Antibody Fv design against a RelE/ParE family toxin

The target was a type II toxin-antitoxin system RelE/ParE family toxin from Actinomycetes, or possibly one domain of it.

Target sequence: MSYKFTLALSALAGMQGLPGDALSALAARVADLTEEPWDAELIRPDRRDLRQTTFGGYGVVHFVVDDEAEAITITKVLWAG

Starting Fv, numbered sequentially along each chain: VH: QVQLQQPGAELVQPGTSVRLSCKASGYNFTRSPLHWVKQRPGQGLEWIGEIYPISDKTNYNEKFKTKATLTVDKSSSTAYMQLSSLTSEDSAVYYCTRMTQGRHPKSYWGQGTLVTVSA VL: DIQMTQSPASLSASVGETVTITCRASGNIKNWLAWYQQKQGKSPQLLVYNAKNLADGVPSRFSGSESGTQYSLKINSLQPEDFGSYYCQHLYNSPYTFGSGTKLELK

Folding the sequences together gives this model.
């Protein structure tokens, strides 16, 4: 069963001005994350639920996993390209 | 069904290198980290390292950082571990393993490859 | 790096006895601790995750507990199939180290 996802305001802010290919890559990666979010790497060792992964070669996405709700919240989107 | 297929045995000479394979099926290999574990005969388990195929990022146990090199081939869903400069201390069973997390974690292990470094 | 100090290294017991195996973490691992059973010639199998939760299909005679940085695996009323080796592993951060193992042998 797939996790649900939402975008926090901080993630929406980071998405401003992204090129279309970056947005497409982000959407694809979020779809992958909803299937198994715990496979992404930790951002810091004291927060098991705070994860990050890459997208589109130049992007990093941060998210929080809520296992009880089976939901993820995208909290940050960074693009270096 | 998740499977991690490893060759059963490798007989190698000291001072050479060997590349061990782990072919994965039944899950999304590209998005899932894979771990490697060493077990010398009659001894315990040692975590060697992990690789994230999506980014090729690796994390190694410092003990193995110069001994082992982890790589993946995403097109064939195969992970590799190269062991260099082989000595008798490298004779062991080497496992690849996938560990999921969350509310219902699973632990999937290959059958292991027995590496014997001939003296 | 976080080290796992596992004891005892070996343990002899009879069918029907209750045994306890312990692991102490050198730092806080937030209960991200797994226990494994390994039978002779087989790959390890997960018994307990997150310190206290039984993996699917594991008999209820197994239980995990924690106190601070010390973690215990208890096996009530040993059965013949319980003899083998047991390992803890923390899953807090890399490197994900194992305890040294406990060999549980039939007395």
């Amino acid at each position: 069963m797939s996790y649900k996802f939402t975008l926090a305001l901080s993630a929406l802010a980071g998405m401003q001005g992204l090129p279309g290919d970056a947005l497409s890559a982000l959407a694809a990666r979020v779809a992958d994350l909803t299937e198994e979010p715990w496979d992404a790497e930790l951002i810091r060792p004291d927060r098991r639920d705070l994860r990050q992964t890459t997208f589109g070669g130049y992007g990093v996405v941060h998210f929080v996993v809520d296992d009880e709700a089976e939901a993820i919240t995208i909290t940050k989107v960074l693009w270096a390209g | 069904q998740v499977q991690l297929q490893q060759p059963g045995a490798e007989l190698v000479q000291p001072g050479t290198s060997v590349r061990l394979s782990c072919k994965a099926s039944g899950y999304n290999f590209t998005r899932s980290p894979l771990h490697w574990v060493k077990q010398r005969p009659g001894q315990g388990l040692e975590w060697i390292g992990e690789i994230y195929p999506i980014s090729d990022k690796t994390n190694y146990n410092e003990k193995f950082k110069t001994k082992a090199t982890l790589t993946v081939d995403k097109s064939s869903s195969t992970a590799y571990m190269q062991l260099s400069s082989l000595t008798s201390e490298d004779s062991a069973v080497y496992y690849c393993t996938r560990m999921t997390q969350g509310r219902h974690p699973k632990s999937y292990w290959g059958q292991g490859t027995l590496v014997t470094v001939s003296a | 790096d976080i080290q796992m100090t596992q004891s005892p290294a070996s343990l002899s017991a009879s069918v029907g006895e209750t045994v306890t195996i312990t692991c102490r973490a050198s730092g806080n691992i937030k209960n991200w601790l797994a226990w494994y059973q390994q039978k002779q010639g087989k790959s390890p199998q997960l018994l307990v995750y997150n310190a206290k939760n039984l993996a699917d299909g594991v008999p209820s005679r197994f239980s995990g507990s924690e106190s601070g940085t010390q973690y215990s695996l208890k096996i009530n009323s040993l059965q013949p199939e319980d003899f083998g080796s047991y390992y803890c592993q923390h899953l807090y951060n890399s490197p994900y180290t194992f305890g040294s193992g406990t060999k549980l042998e039939l007395k």

All structures were computed, and every effect on binding is a prediction drawn from them, not a measurement.

Round 1. Heavy-chain p.Gly102Val replaced a CDR-H3 glycine that only grazed target Trp38, Arg48 and Asp67. The change was strongly disfavored by the calculation. No reliable binding pose emerged. The loop may need a backbone shape that glycine adopts easily and β-branched valine resists.

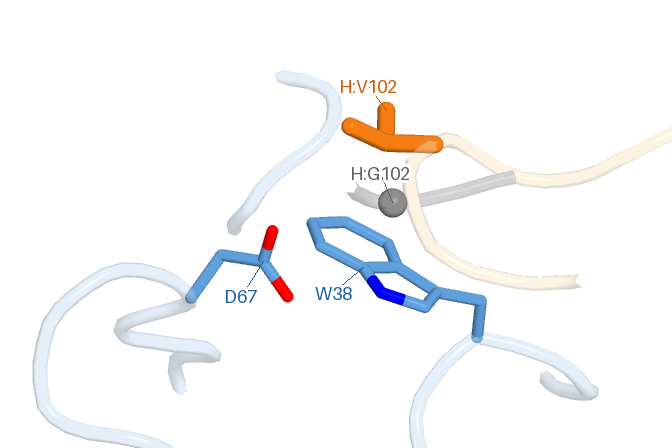
Heavy-chain p.Gly102Val near target Trp38 and Asp67, with the old side chain gray, the new one orange and target residues blue. These views use one predicted model apiece and draw its polar contacts as dashes; some don't hold up in repeat predictions, and the text doesn't count them.

Round 2. Heavy-chain p.Gln101Asn shortened a CDR-H3 residue that lay against target Trp38 and hydrogen-bonded to Arg48. The calculation disfavored it, and the complex could not be modeled with confidence. Asparagine keeps the amide but has one methylene fewer, so reach probably mattered.

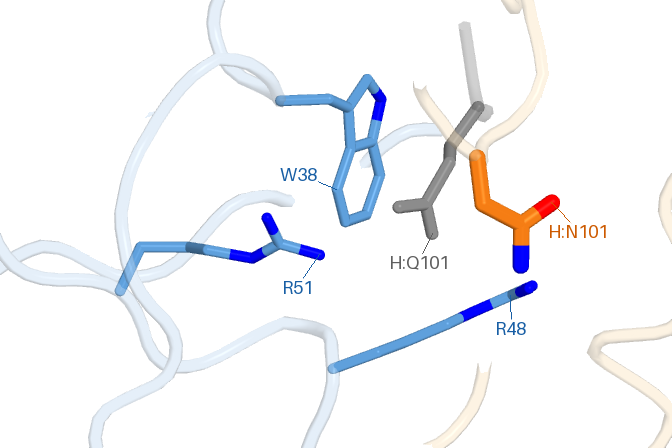
Heavy-chain p.Gln101Asn with target Trp38, Arg48 and Arg51.

Round 3. Light-chain p.Ser94Pro altered a CDR-L3 residue with no consistent target contact. It was favored by the calculation and became the baseline. Pro94 rested on target Leu42, while light-chain Trp32 gained packing on target Trp38. Target Arg48 gained a hydrogen bond to the light-chain Leu91 backbone and packing from light-chain Tyr92. Proline probably supplied a nonpolar contact while stiffening the loop in a useful shape.

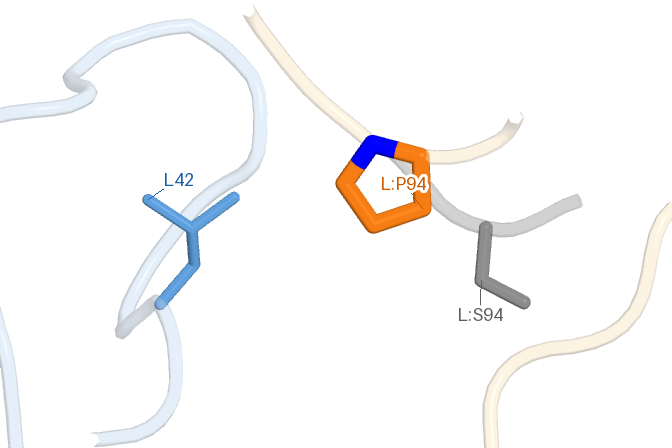
Light-chain p.Ser94Pro beside target Leu42.

Round 4. Heavy-chain p.Arg103Ile/light-chain p.Trp32Met changed two loops. The CDR-H3 arginine had contacted target Asp67 and formed salt bridges with Glu68 and Glu70, and the CDR-L1 tryptophan had packed against target Trp38 and Arg48. The calculation strongly disfavored the pair. No dependable pose remained. Losing either the positive charge or the broad aromatic face could have been responsible.

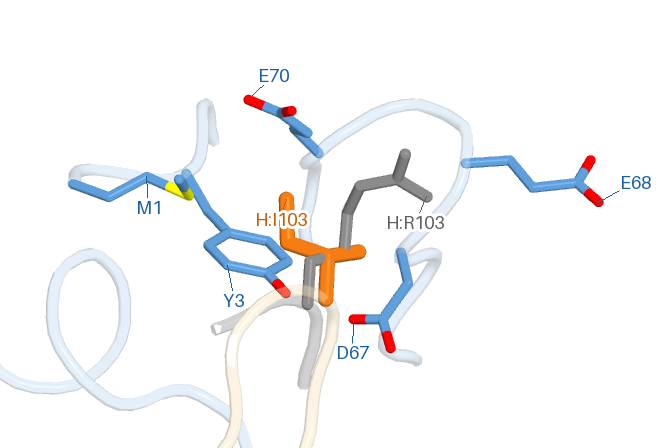
Heavy-chain p.Arg103Ile with target Tyr3, Asp67, Glu68 and Glu70.

Round 5. In heavy-chain p.Arg31Asn/p.Thr58Ile, the CDR-H1 arginine had formed a salt bridge with target Asp32, whereas the CDR-H2 threonine had no lasting contact. Favored by the calculation, both changes entered the baseline. Asn31 hydrogen-bonded to target Asp32 and packed on Arg29, while Ile58 made no steady contact. A neutral amide may suit these opposite charges, but an indirect contribution from Ile58 could not be excluded.

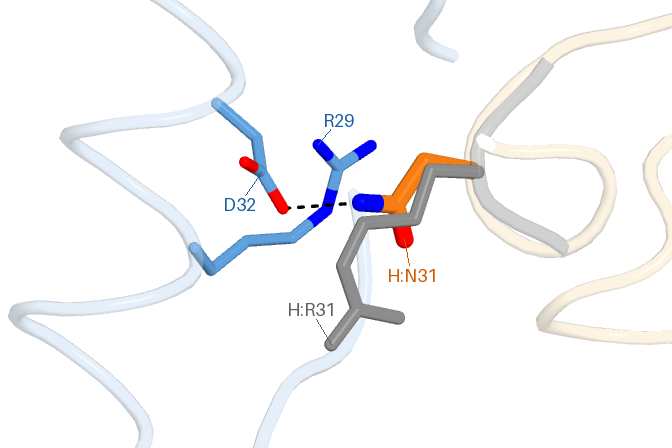
Heavy-chain p.Arg31Asn with target Arg29 and Asp32.

Round 6. Heavy-chain p.Arg103Pro removed an arginine that salt-bridged target Glu70 and hydrogen-bonded to the Asp67 backbone, while its own backbone bonded to target Tyr3. This was heavily disfavored by the calculation. The pose shifted, placing Pro103 against target Met1, Tyr3, Glu35 and Pro37. Heavy-chain Asn31 moved from target Asp32 to Thr53 and Thr54, and heavy-chain Pro33 and Tyr52 lost packing on target Asp39 and Ala40, respectively. Lacking both a charge and a backbone NH, proline presumably could not anchor the loop.

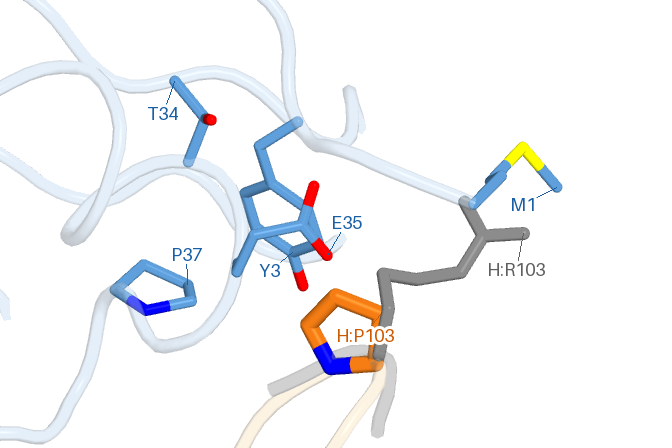
Heavy-chain p.Arg103Pro with target Met1, Tyr3, Glu35 and Pro37, the old binder laid onto the new pose.

Round 7. Heavy-chain p.Gly102Arg/light-chain p.Trp32Asp replaced the glycine lying loosely by target Tyr3, Trp38 and Asp67, and the tryptophan covering target Trp38 and Arg48. The calculation disfavored the combination. Arg102 nevertheless packed on target Trp38 and salt-bridged Asp67, and the new light-chain Asp32 paired with target Arg48. These exposed charge pairs apparently did not make up for the lost aromatic packing, the lost flexibility, or both.

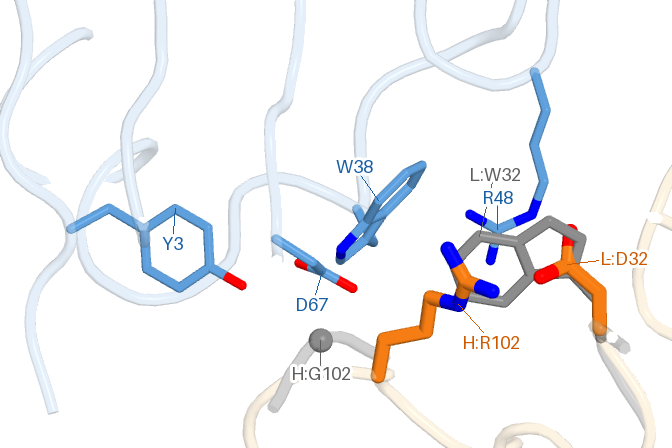
Heavy-chain p.Gly102Arg/light-chain p.Trp32Asp with target Tyr3, Trp38, Arg48 and Asp67.

Round 8. Heavy-chain p.Arg103Glu/light-chain p.Pro94Thr reversed the charge facing target Asp67 and Glu70 and removed a proline that, in this baseline, only brushed target Leu42. The variant was strongly disfavored by the calculation. Glu103 sat close to the like-charged target Asp67, and Thr94 found no steady partner. Light-chain Leu91 and Asn93 lost hydrogen bonds to the target, although heavy-chain Lys106 gained a salt bridge with target Glu36. Repulsion and a looser CDR-L3 may both have contributed.

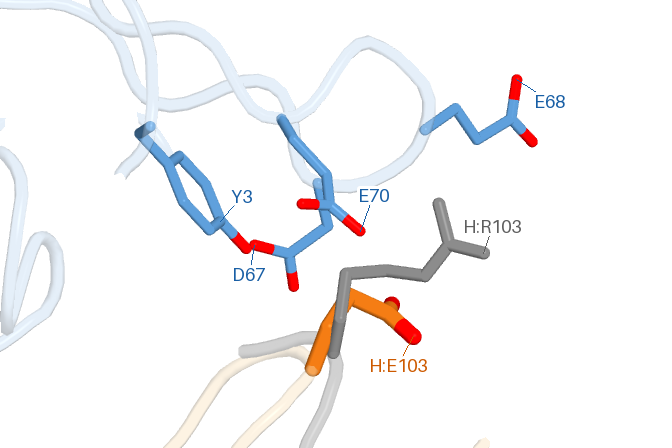
Heavy-chain p.Arg103Glu with target Tyr3, Asp67, Glu68 and Glu70.

Round 9. Heavy-chain p.Asn31Arg/light-chain p.Asn93Asp exchanged two amides, the first contacting target Arg29 and Asp32, the second hydrogen-bonded to the target Pro45 backbone. The calculation disfavored this by a wide margin. Arg31 regained its salt bridge with target Asp32 but also lay against Arg29. Asp93 bonded to the backbone of target Asp46, close to its negative side chain. Three contacts elsewhere disappeared, including the light-chain Tyr92 backbone bond to target Arg48. Either like-charge pairing could have been costly.

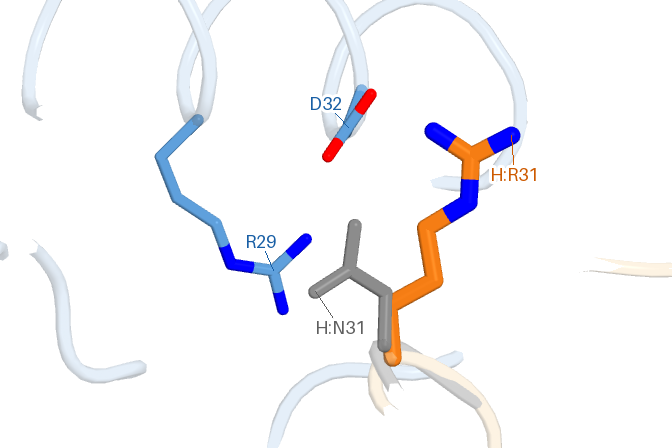
Heavy-chain p.Asn31Arg with target Arg29 and Asp32.

Round 10. Heavy-chain p.Pro33Asn/light-chain p.Leu91Glu altered a CDR-H1 proline resting on target Asp39 and a CDR-L3 leucine whose backbone bonded to target Arg48. Together they were disfavored by the calculation. Glu91 kept the backbone bond without adding a salt bridge. Asn33 scarcely reached target Asp39, and heavy-chain Ser32 lost its hydrogen bond there, though heavy-chain Ile54 gained packing on target Arg29. A weaker hold on Asp39 was a plausible cause, but the glutamate was not tested separately.

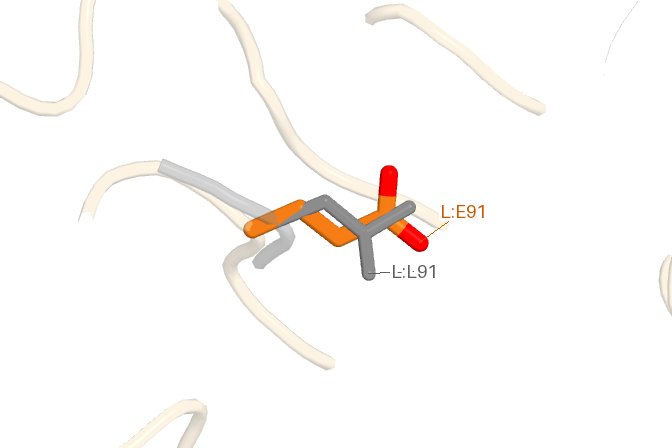
Light-chain p.Leu91Glu, with no target residue close enough to be drawn.

Round 11. Heavy-chain p.Gly102Phe/light-chain p.Tyr92Phe replaced the glycine near target Trp38 and a tyrosine that engaged target Arg48 through packing and a backbone hydrogen bond. The calculation disfavored the result. Phe102 packed on target Trp38, but heavy-chain Gln101 no longer did. Phe92 lay against target Asp46 and Arg48 without the bond, and heavy-chain Ile54 replaced Asn31 against target Arg29. The ring at 102 may merely have displaced an existing contact, although the two changes were not separated.

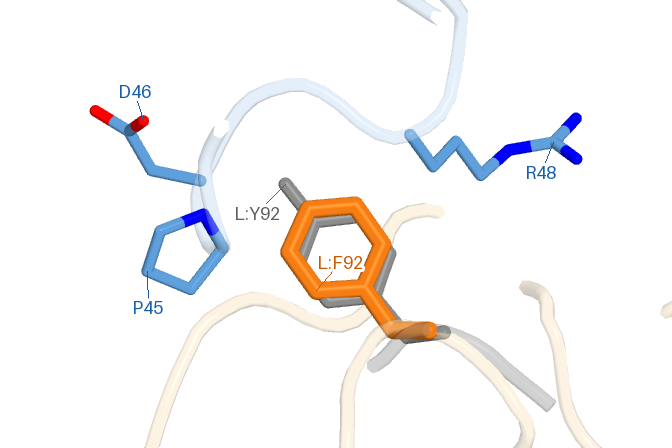
Light-chain p.Tyr92Phe with target Pro45, Asp46 and Arg48.

Round 12. Light-chain p.Asn93Leu removed the CDR-L3 amide bonded to the target Pro45 backbone. The calculation favored the change, and it joined the baseline. Leu93 packed against target Leu42, Asp46 and Arg48. Further packing appeared between light-chain Pro94 and target Leu42, light-chain Trp32 and target Asp67, and heavy-chain Arg103 and target Tyr3. Covering Leu42 and the aliphatic parts of the charged residues seemed to be worth more than one hydrogen bond.

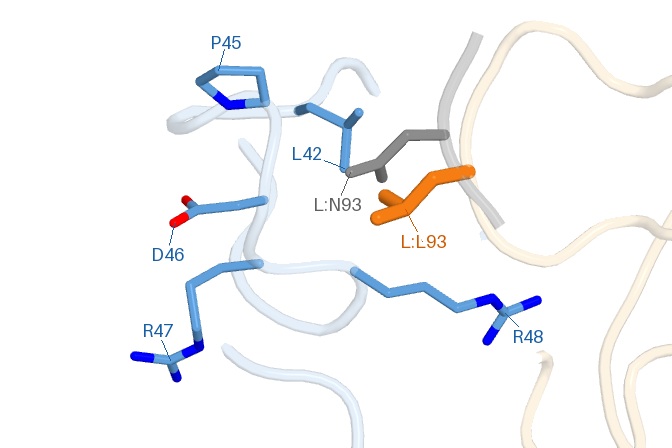
Light-chain p.Asn93Leu with target Leu42, Pro45, Asp46 and Arg48.

Round 13. Heavy-chain p.Tyr52Lys replaced a CDR-H2 tyrosine that lay over target Ala40 and Glu41 and hydrogen-bonded to the Ala40 backbone. It was sharply disfavored by the calculation, which yielded no trustworthy pose. Despite the nearby negative charge, a flexible lysine probably could not substitute for the flat ring and its hydroxyl.

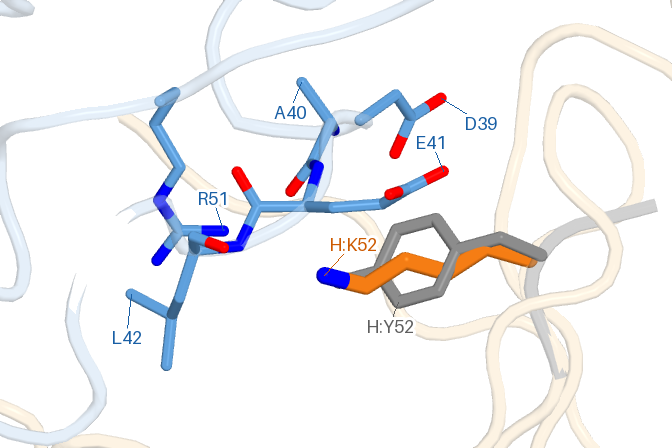
Heavy-chain p.Tyr52Lys with target Asp39, Ala40 and Glu41, the variant laid onto the earlier design's pose.

Round 14. Heavy-chain p.Asn31Lys/p.Arg103Lys changed the asparagine at target Arg29 and Asp32 and the arginine at target Tyr3, Asp67 and Glu70. The calculation was essentially indifferent, and the baseline stayed. Lys31 salt-bridged target Asp32, while Lys103 retained only Glu70 as a salt-bridge and packing partner. The heavy-chain Gly102 backbone gained a bond to target Glu36, and heavy-chain Tyr52 lost its bond to target Ala40. Unless the changes offset each other, positive charge largely sufficed at 103 and was tolerated at 31.

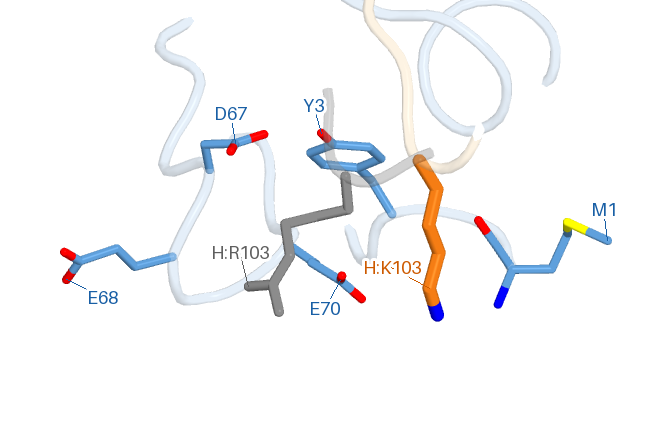
Heavy-chain p.Arg103Lys with target Tyr3, Asp67, Glu68 and Glu70.

Round 15. Heavy-chain p.Ser55Asp replaced a CDR-H2 serine hydrogen-bonded to target Glu41. It was neither favored nor disfavored by the calculation and was not kept. Asp55 lost the bond and lay near the like-charged glutamate. The contacts did not explain this tolerance, though solvent may have screened the charges.

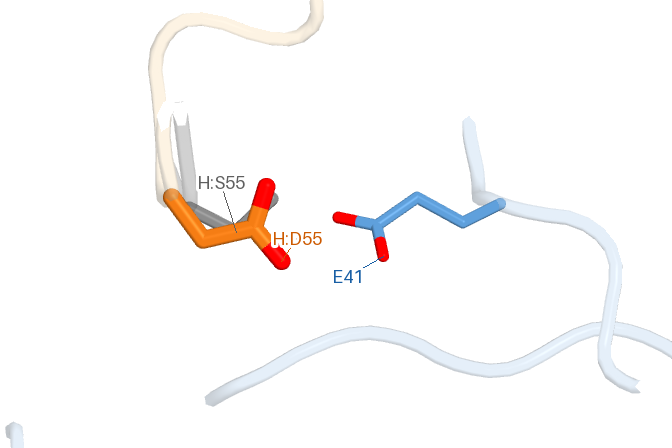
Heavy-chain p.Ser55Asp beside target Glu41.

Round 16. Heavy-chain p.Ile54Val/p.Ser55Asp combined the same serine change with the trimming of an isoleucine packed on target Thr54. The calculation found little difference, leaving the baseline in place. Val54 only skimmed target Glu41, Thr53 and Thr54, Asp55 again neighbored Glu41, and heavy-chain Arg103 lost its backbone bond to target Tyr3. Since Asp55 alone had been neutral, the extra carbon of isoleucine probably contributed little.

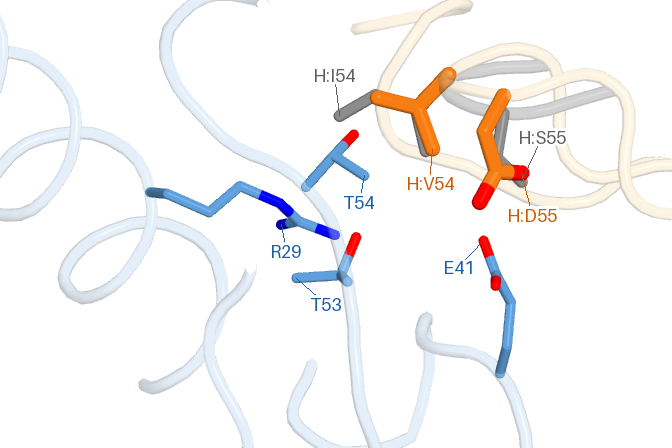
Heavy-chain p.Ile54Val/p.Ser55Asp with target Arg29, Glu41, Thr53 and Thr54.

Round 17. Heavy-chain p.Lys57Trp replaced a CDR-H2 lysine lying against target Glu41. The calculation strongly disfavored it. Trp57 packed on target Arg44 and Pro45 instead. Heavy-chain Asn31, Thr100 and Gln101 lost contacts with target Arg29, Glu36 and Arg48, respectively. The bulky ring may have gained its own contact at the expense of the wider fit.

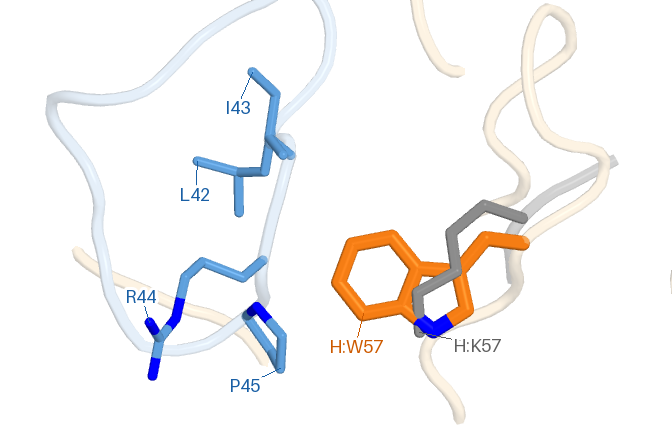
Heavy-chain p.Lys57Trp with target Leu42, Arg44 and Pro45, the old binder laid onto the new pose.

The best design was the baseline from round 12, carrying heavy-chain p.Arg31Asn/p.Thr58Ile and light-chain p.Asn93Leu/p.Ser94Pro. The calculation strongly favored it over the starting Fv and modeled its interface with confidence.

Final sequence: VH: QVQLQQPGAELVQPGTSVRLSCKASGYNFTNSPLHWVKQRPGQGLEWIGEIYPISDKINYNEKFKTKATLTVDKSSSTAYMQLSSLTSEDSAVYYCTRMTQGRHPKSYWGQGTLVTVSA VL: DIQMTQSPASLSASVGETVTITCRASGNIKNWLAWYQQKQGKSPQLLVYNAKNLADGVPSRFSGSESGTQYSLKINSLQPEDFGSYYCQHLYLPPYTFGSGTKLELK

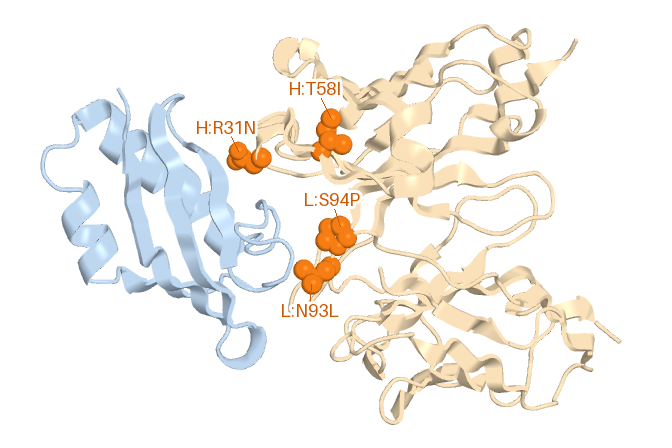
The final complex, with the target pale blue, the binder pale orange and side chains differing from the start as orange spheres.

The predicted interface centered on the target loop from Glu36 to Arg48. Target Trp38 and Arg48 were held by heavy-chain Gln101, light-chain Trp32 and, for Arg48, the backbone of light-chain residues 91 and 92. Target Asp39 was held by heavy-chain Ser32, Pro33 and Arg98. The predictions favored a full-length glutamine at heavy-chain 101, glycine at 102, tyrosine at 52 over target Ala40 and Glu41, and a positive side chain at 103 facing target Asp67 and Glu70. The isolated gains came from nonpolar leucine and proline at light-chain 93 and 94, beside target Leu42. Asparagine at heavy-chain 31 was favored only together with Ile58, while heavy-chain 54 and 55 tolerated the modest changes tried.

The predictions argued against proline at heavy-chain 103, lysine at 52 and tryptophan at 57. On the weaker evidence of paired changes, they also discouraged replacing light-chain Trp32 or heavy-chain Pro33, and placing acidic residues at heavy-chain 103 or light-chain 93. Overall, they favored added packing that preserved the existing contacts, whereas new salt bridges did not reliably improve predicted binding.